The target was thymidylate kinase, with the sequence: MNDTVNHPRYYTAYKGIEVIQLTEQLPFNRGNAVKYVARAGLKSKETEVQDLEKAAWYIQREIARIKEEAK

The starting binder was a nanobody, numbered here sequentially along its chain: EVQLVESGGGLVQPGGSLRLSCAASGRTSSIYATGWFRQAPGQEREFVALISSDGSFTDYSDSAKGRFTISRDNAKNTVYLQMNSLKPEDTGVYFCAAASISSDGFNYWGQGTQVTVSS

Here is the predicted structure of the unmutated complex.
Amino acid sequence: MNDTVNHPRYYTAYKGIEVIQLTEQLPFNRGNAVKYVARAGLKSKETEVQDLEKAAWYIQREIARIKEEAK
Amino acid sequence: EVQLVESGGGLVQPGGSLRLSCAASGRTSSIYATGWFRQAPGQEREFVALISSDGSFTDYSDSAKGRFTISRDNAKNTVYLQMNSLKPEDTGVYFCAAASISSDGFNYWGQGTQVTVSS
């Protein structure tokens, strides 16, 4: 077991786990959108824009769903 | 109504490959995405991959990325999951699912196809 306590960086990583608990409770599109926004830039700067583009896709799908219901 | 029929499951050795197929029929015009989920024994059903109906967007779970490829053949109205470098932890029932424009998430499901990875 790797002991990671007492470092501010490790404590910040555990806050990311809290976002996952929220996203599991959200509807599918909203949950995935929040996941990718929260993840963007944390794993790799190389994939930050890609993560945000994925979030945007899920947001656009949720907007479309809401508009379809309004018809 | 949309009907989804999976095929291509089976028994394979670790490191092997399988290609799953999901044939869709019925009123498919309202479907914006098709995907794959899997359920291991004693576990909850988990997301594996999805592809948009126009093919322009794909997404993968962390466990699938780099090993699995989702694709579609519009002429056959079929979505594929190419699974390479299979591991025992990939064992489970694989379900094809489709999401309609008006639904939250995936509202059509196939019966599932068994994938077993063992030596």

All structures and all effects of sequence changes described here were computed by structure prediction rather than measured.

When D59→L in CDR2 and S103→V in CDR3 were made together, predicted recognition of the target deteriorated sharply, and the binder could no longer be placed reliably. Its D59 had hydrogen-bonded to and rested against the target's Y36 and Y58 while forming a salt bridge with K54; S103 had only grazed the target's R65. Leucine can supply neither the charge nor the hydrogen bonds, so I suspected position 59, although the swaps were not separated.

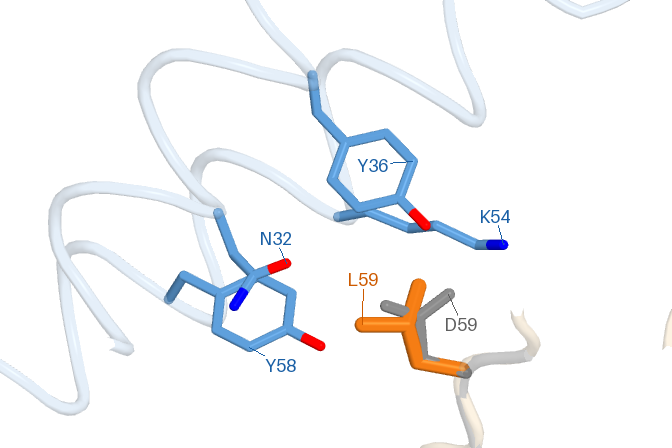
D59→L laid onto the earlier pose, with the old side chain gray, the new one orange and the target's N32, Y36, K54 and Y58 blue. The close-ups each come from a single predicted structure, whose polar contacts are dashed; only those that persist from model to model count as bonds in the text.

The binder with S30→R in CDR1 and S103→W in CDR3 was predicted to outbind the starting design, and became the incumbent. S30 had made no lasting contact, whereas the longer, positive arginine formed a salt bridge with the target's E68. The tryptophan, for all its bulk, merely brushed the target's R61 and R65. Nearby, the binder's S102 settled against E68 and its D104 against R65. The salt bridge was the likeliest source of the gain, but the credit belonged to the pair.

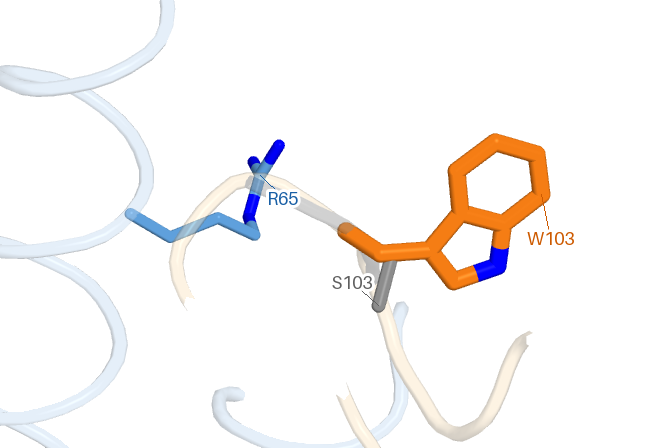
S103→W beside the target's R65.

The model said that S102→D in CDR3 greatly weakened the interface, leaving no dependable pose. The serine had lain against the target's E68, with E69 close by. An aspartate there would bring negative charge to an already acidic stretch of helix, so repulsion was a reasonable inference.

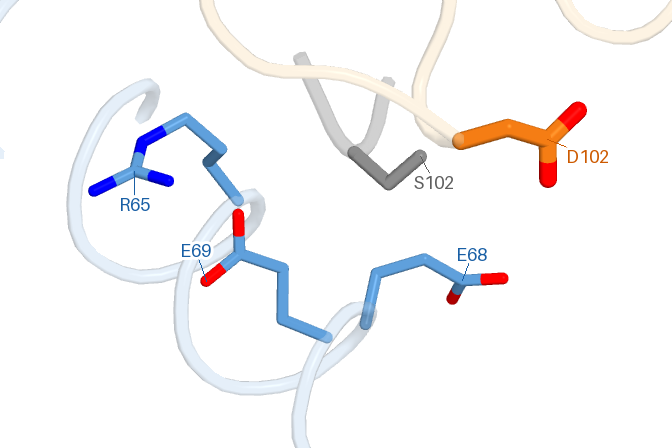
S102→D laid onto the earlier pose, with the target's R65, E68 and E69.

The short version for F57→V in CDR2 was likely worse binding. The phenylalanine had spanned the target's K54, W57 and Y58, and valine reached only the tryptophan. The binder's L50 and S52 picked up contact with that tryptophan, but L50 lost the target's F28. A small hydrophobe apparently could not cover the surface that the ring had.

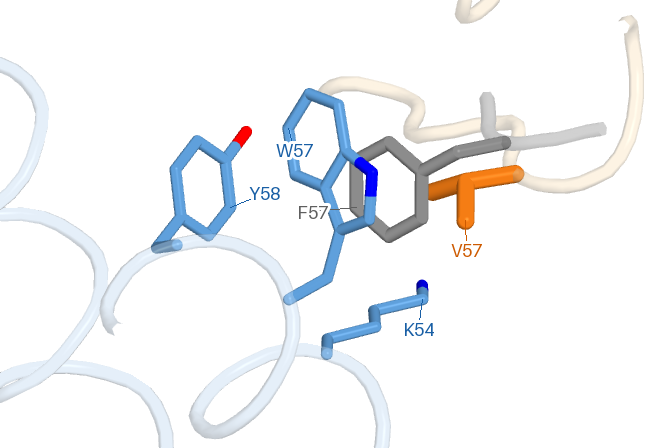
F57→V with the target's K54, W57 and Y58.

Introducing F57→L and D59→Y in CDR2 with A99→E in CDR3 gave a steep decline in predicted binding and no trustworthy placement. The mutant gave up both the ring lying on the target's W57 and Y58 and the carboxylate paired with its K54. It also put a charge where the binder's A99 had made no regular contact. Any of the three could have contributed.

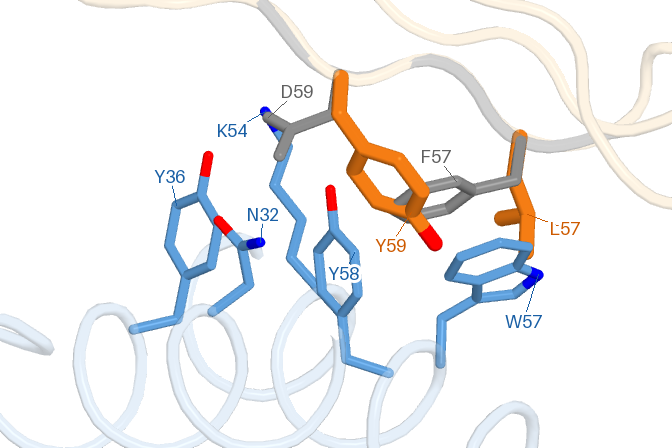
D59→Y and F57→L laid onto the earlier pose, with the target's N32, Y36, K54, W57 and Y58.

With F57→E, I101→E and W103→E included, the binder was expected to underperform the incumbent badly, and its position became uncertain. In CDR3, I101 had leaned on the target's E68 while its backbone hydrogen-bonded to R61, and W103 had been peripheral. Glutamate at 101 would face a like charge, and at 57 it would replace an aromatic contact with a group that prefers water. Both seemed plausible costs.

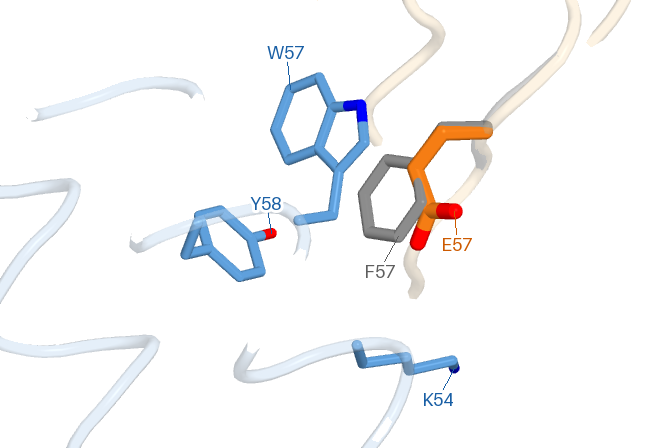
F57→E laid onto the earlier pose, with the target's K54, W57 and Y58.

Once F57→D and A99→G were made, predicted recognition fell drastically, again without a credible pose. Aspartate is short and charged, a poor cover for the target's W57 and Y58 even with K54 nearby. Glycine at 99 removed no established contact, though it may have loosened CDR3. Every mutant so far that lacked the binder's F57 had lost ground.

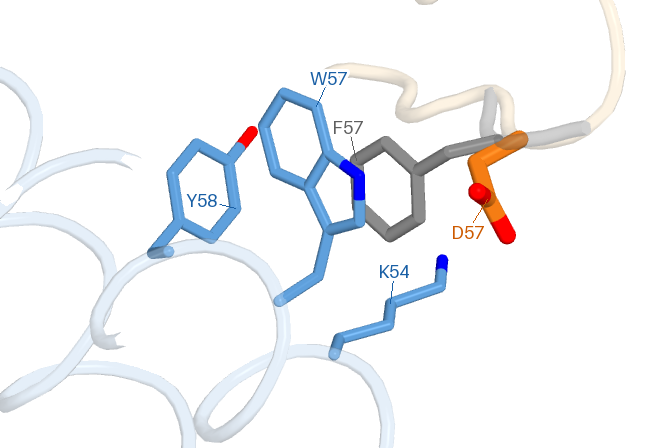
F57→D laid onto the earlier pose, with the target's K54, W57 and Y58.

The binder with I101→L, S102→N and F106→L, all in CDR3, was predicted to fall far short of the incumbent and could not be docked with confidence. I101 and S102 had both touched the target's E68, and F106 had rested on its F28. These looked like mild swaps, but together they changed the side-chain shapes against the helix and removed an aromatic pairing. I could not tell which mattered most.

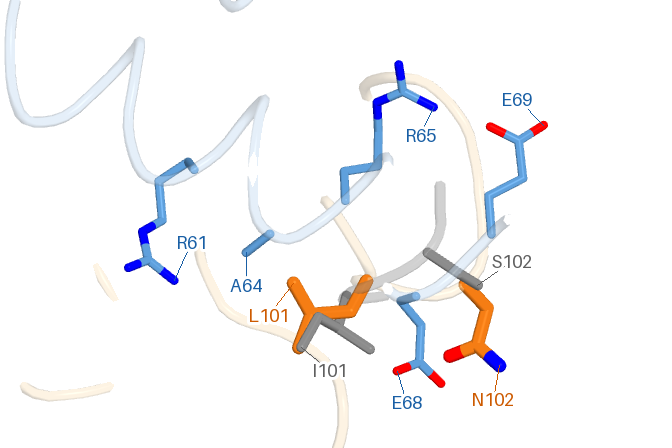
I101→L and S102→N with the target's R61, A64, R65, E68 and E69.

The model said that A99→M, W103→S and D104→G in CDR3 strengthened the interface, and this mutant became the incumbent, with R30 retained. Methionine reached the target's F28 and N29, which alanine had not engaged, and the binder's framework F37 also closed on F28. D104 had touched the target's P27 and R65 and hydrogen-bonded to the F28 backbone, but it sat near the like-charged E62. Glycine removed that charge and made backbone-to-backbone hydrogen bonds with F28 and N29.

The restored S103 made only glancing contacts, and the binder's S102 lost its contact with the target's E68. Fuller burial of F28 and closer backbone pairing probably both helped, though no swap was tested alone.

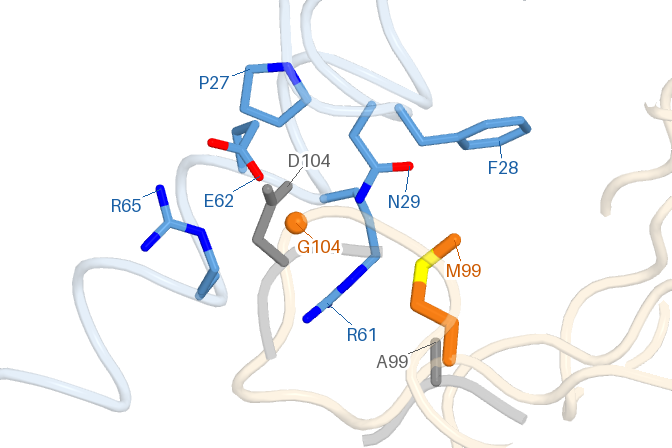
D104→G and A99→M with the target's P27, F28, N29, R61, E62 and R65.

For Y32→F in CDR1, L50→F in CDR2 and I101→R in CDR3, the short version was likely much worse binding. F32 kept the tyrosine's contacts with the target's W57 and R61, F50 added W57 to the leucine's F28 and Y58, and R101 formed a salt bridge with E68. The binder's G104 lost one hydrogen bond to the target's N29, but the contacts hardly explained so large a drop.

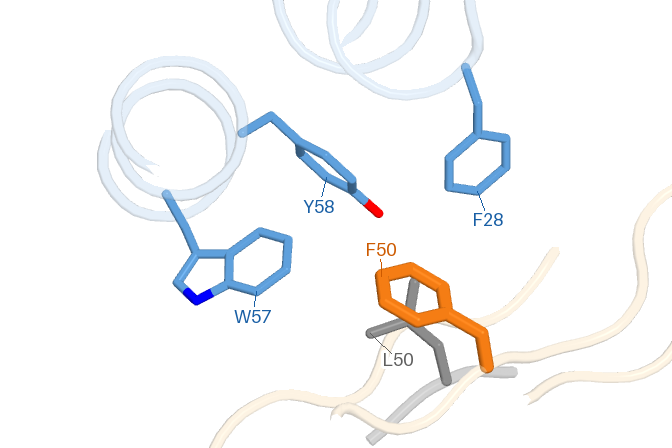
L50→F with the target's F28, W57 and Y58.

Introducing L50→F alone brought a decline in predicted binding, though a smaller one. The ring again touched the target's F28, W57 and Y58, and the binder's S100 gained a backbone hydrogen bond to R61. Leucine may simply have fitted better among those aromatics. The comparison also suggested that Y32→F, I101→R or both had added to the previous loss.

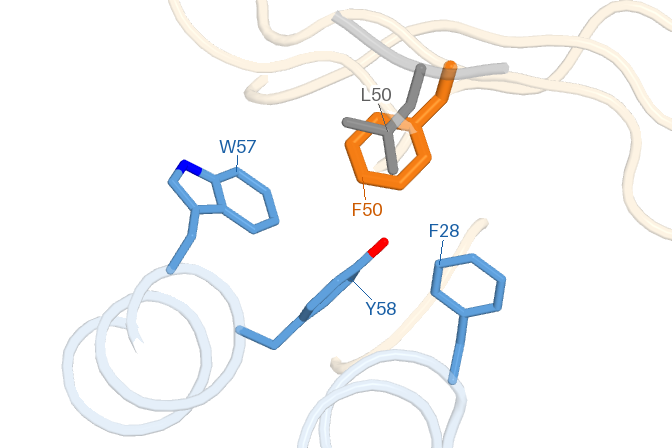
L50→F on its own, with the target's F28, W57 and Y58.

As long as S103→G was included in CDR3, the binder was expected to trail the incumbent. Serine had skimmed the target's N29, R61, E62 and R65, and glycine skimmed only the two arginines. Such faint contacts explained little. More likely, a third consecutive glycine, ahead of the binder's G104 and G105, made the loop too flexible.

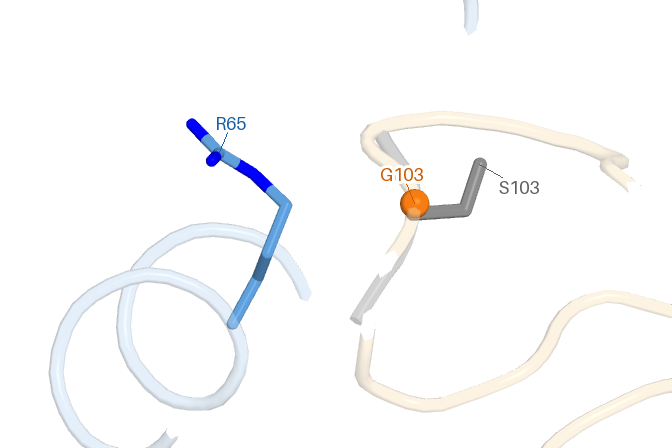
S103→G beside the target's R65.

When I101→F and G104→Y were made in CDR3, predicted recognition deteriorated. F101 kept the backbone hydrogen bond to the target's R61 but lost the isoleucine's contact with E68. Y104 lay against the target's P27 and R65 and kept a hydrogen bond to N29, but the backbone-to-backbone pairing with F28 and N29 was gone. New backbone bonds from the binder's S100 and S103 to R61 evidently did not compensate.

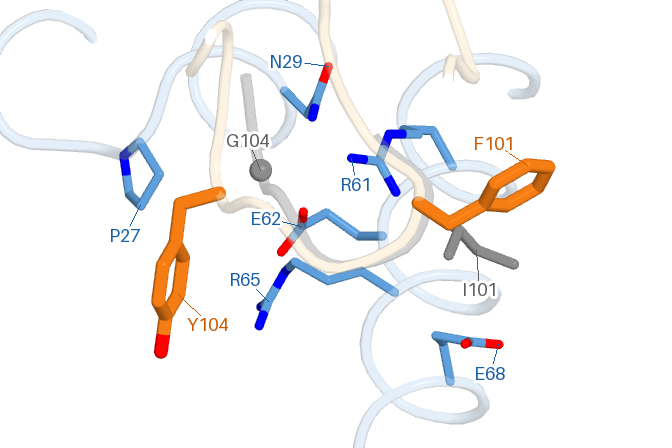
G104→Y and I101→F with the target's P27, N29, R61, E62, R65 and E68.

The binder with Y32→R, F57→Y and G105→P was predicted to underperform the incumbent by a wide margin, with no convincing pose. Y32 had rested on the target's W57 and R61, F57 had covered K54, W57 and Y58, and G105 in CDR3 had lightly touched F28 and N29. The mutant added a charge at the first site, a hydroxyl at the second and a rigid backbone at the third, so the cause remained open.

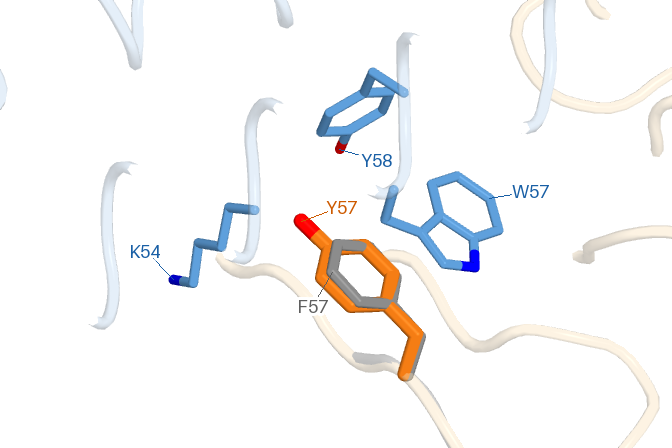
F57→Y laid onto the earlier pose, with the target's K54, W57 and Y58.

The model said that S52→D in CDR2 with G105→R in CDR3 weakened the interface. Both original residues had made only marginal contacts. D52 now formed a salt bridge with the target's R61, while R105 lay against P27 and hydrogen-bonded to the Q25 backbone. However, the whole binder shifted: its F37 left the target's F28, its F57 left K54, and its D59 no longer rested on Y36. The new contacts seemed to have come at the expense of better ones.

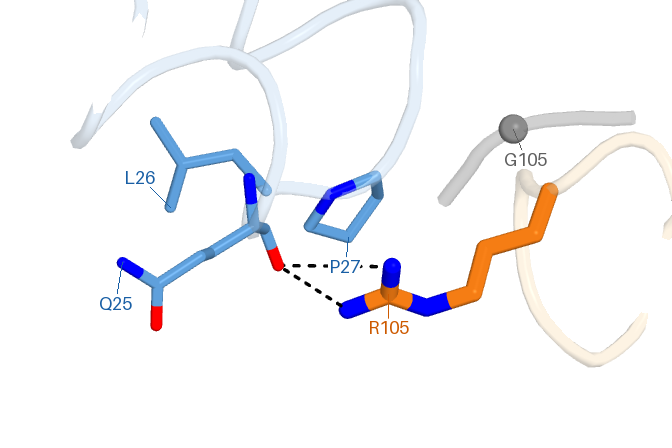
G105→R, with the old binder laid onto the new pose, beside the target's Q25, L26 and P27.

The short version for Y32→R alone was likely better binding, and it became the incumbent. Arginine stayed against the target's R61 and gave up the tyrosine's contact with W57, which the binder's L50 now touched, while S100 gained a backbone hydrogen bond to R61. Arginines can stack despite their like charge, but the contacts did not clearly explain the gain. The result pointed to F57→Y or G105→P as the trouble in the earlier triple mutant.

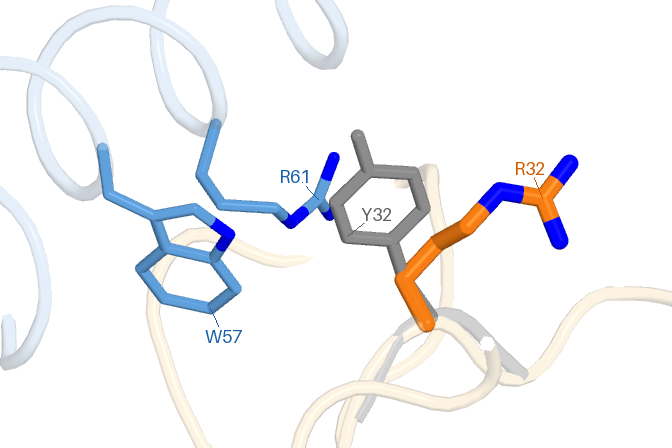
Y32→R with the target's W57 and R61.

Introducing S52→N in CDR2 with M99→L and S102→D in CDR3 produced a large decline in predicted binding. N52 kept the serine's contact with the target's W57, but the shorter, branched L99 only grazed F28, N29 and R61, which methionine had pressed against. D102 sat near the target's E69, and the binder's R30 lost its salt bridge to E68. Its F37 and L50 also came away from F28 and Y58, respectively. S102→D had already been costly alone, so I suspected it again, perhaps along with the leucine.

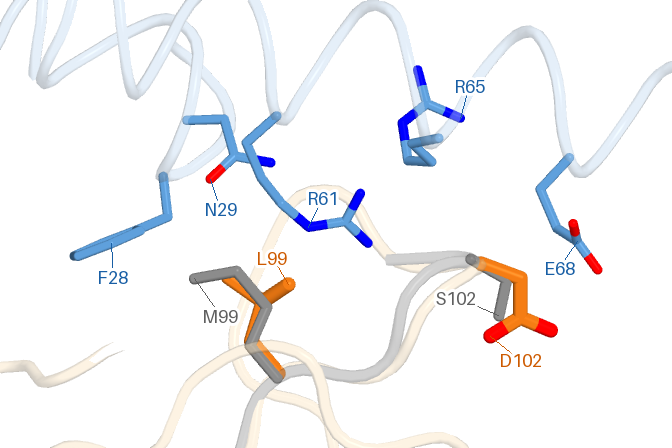
M99→L and S102→D with the target's F28, N29, R61, R65 and E68.

The best design carried S30→R, Y32→R, A99→M and D104→G. It had a confidently modelled interface and was predicted to bind far better than the start: EVQLVESGGGLVQPGGSLRLSCAASGRTSRIRATGWFRQAPGQEREFVALISSDGSFTDYSDSAKGRFTISRDNAKNTVYLQMNSLKPEDTGVYFCAAMSISSGGFNYWGQGTQVTVSS

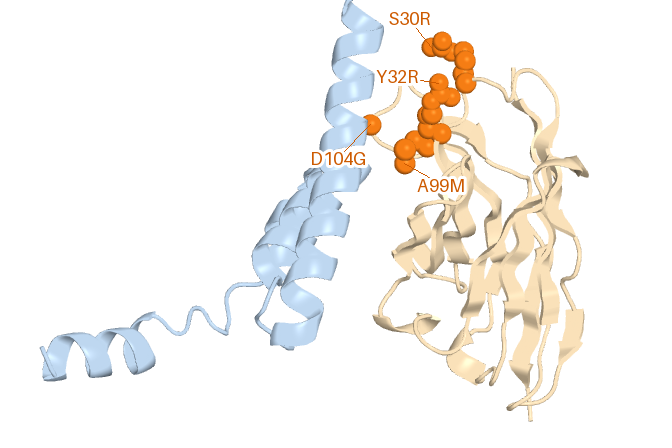
The final complex, with the target pale blue, the binder pale orange and the side chains that differ from the start as orange spheres.

Overall, the predictions favored a binder that surrounded the target's F28 with hydrophobic side chains, here F37, F47, L50, M99 and F106, and covered its K54, W57 and Y58 with phenylalanine at 57. They favored keeping aspartate at 59 for the target's Y36, Y58 and K54, although that position was never changed alone; the binder's untested D62 paired with R39. Along the target's R61 to E68 helix, the preferred design had arginines at 30 and 32 and isoleucine at 101. It kept serine at 103 and used glycine at 104 to pair with the backbone of the target's F28 and N29.

The predictions disfavored acidic side chains near the target's E68 and E69, smaller or charged residues at binder position 57, a ring at 50 and glycine at 103. Added salt bridges and hydrogen bonds were no guarantee of better predicted binding, particularly when they came with a looser hold on the target's aromatic residues.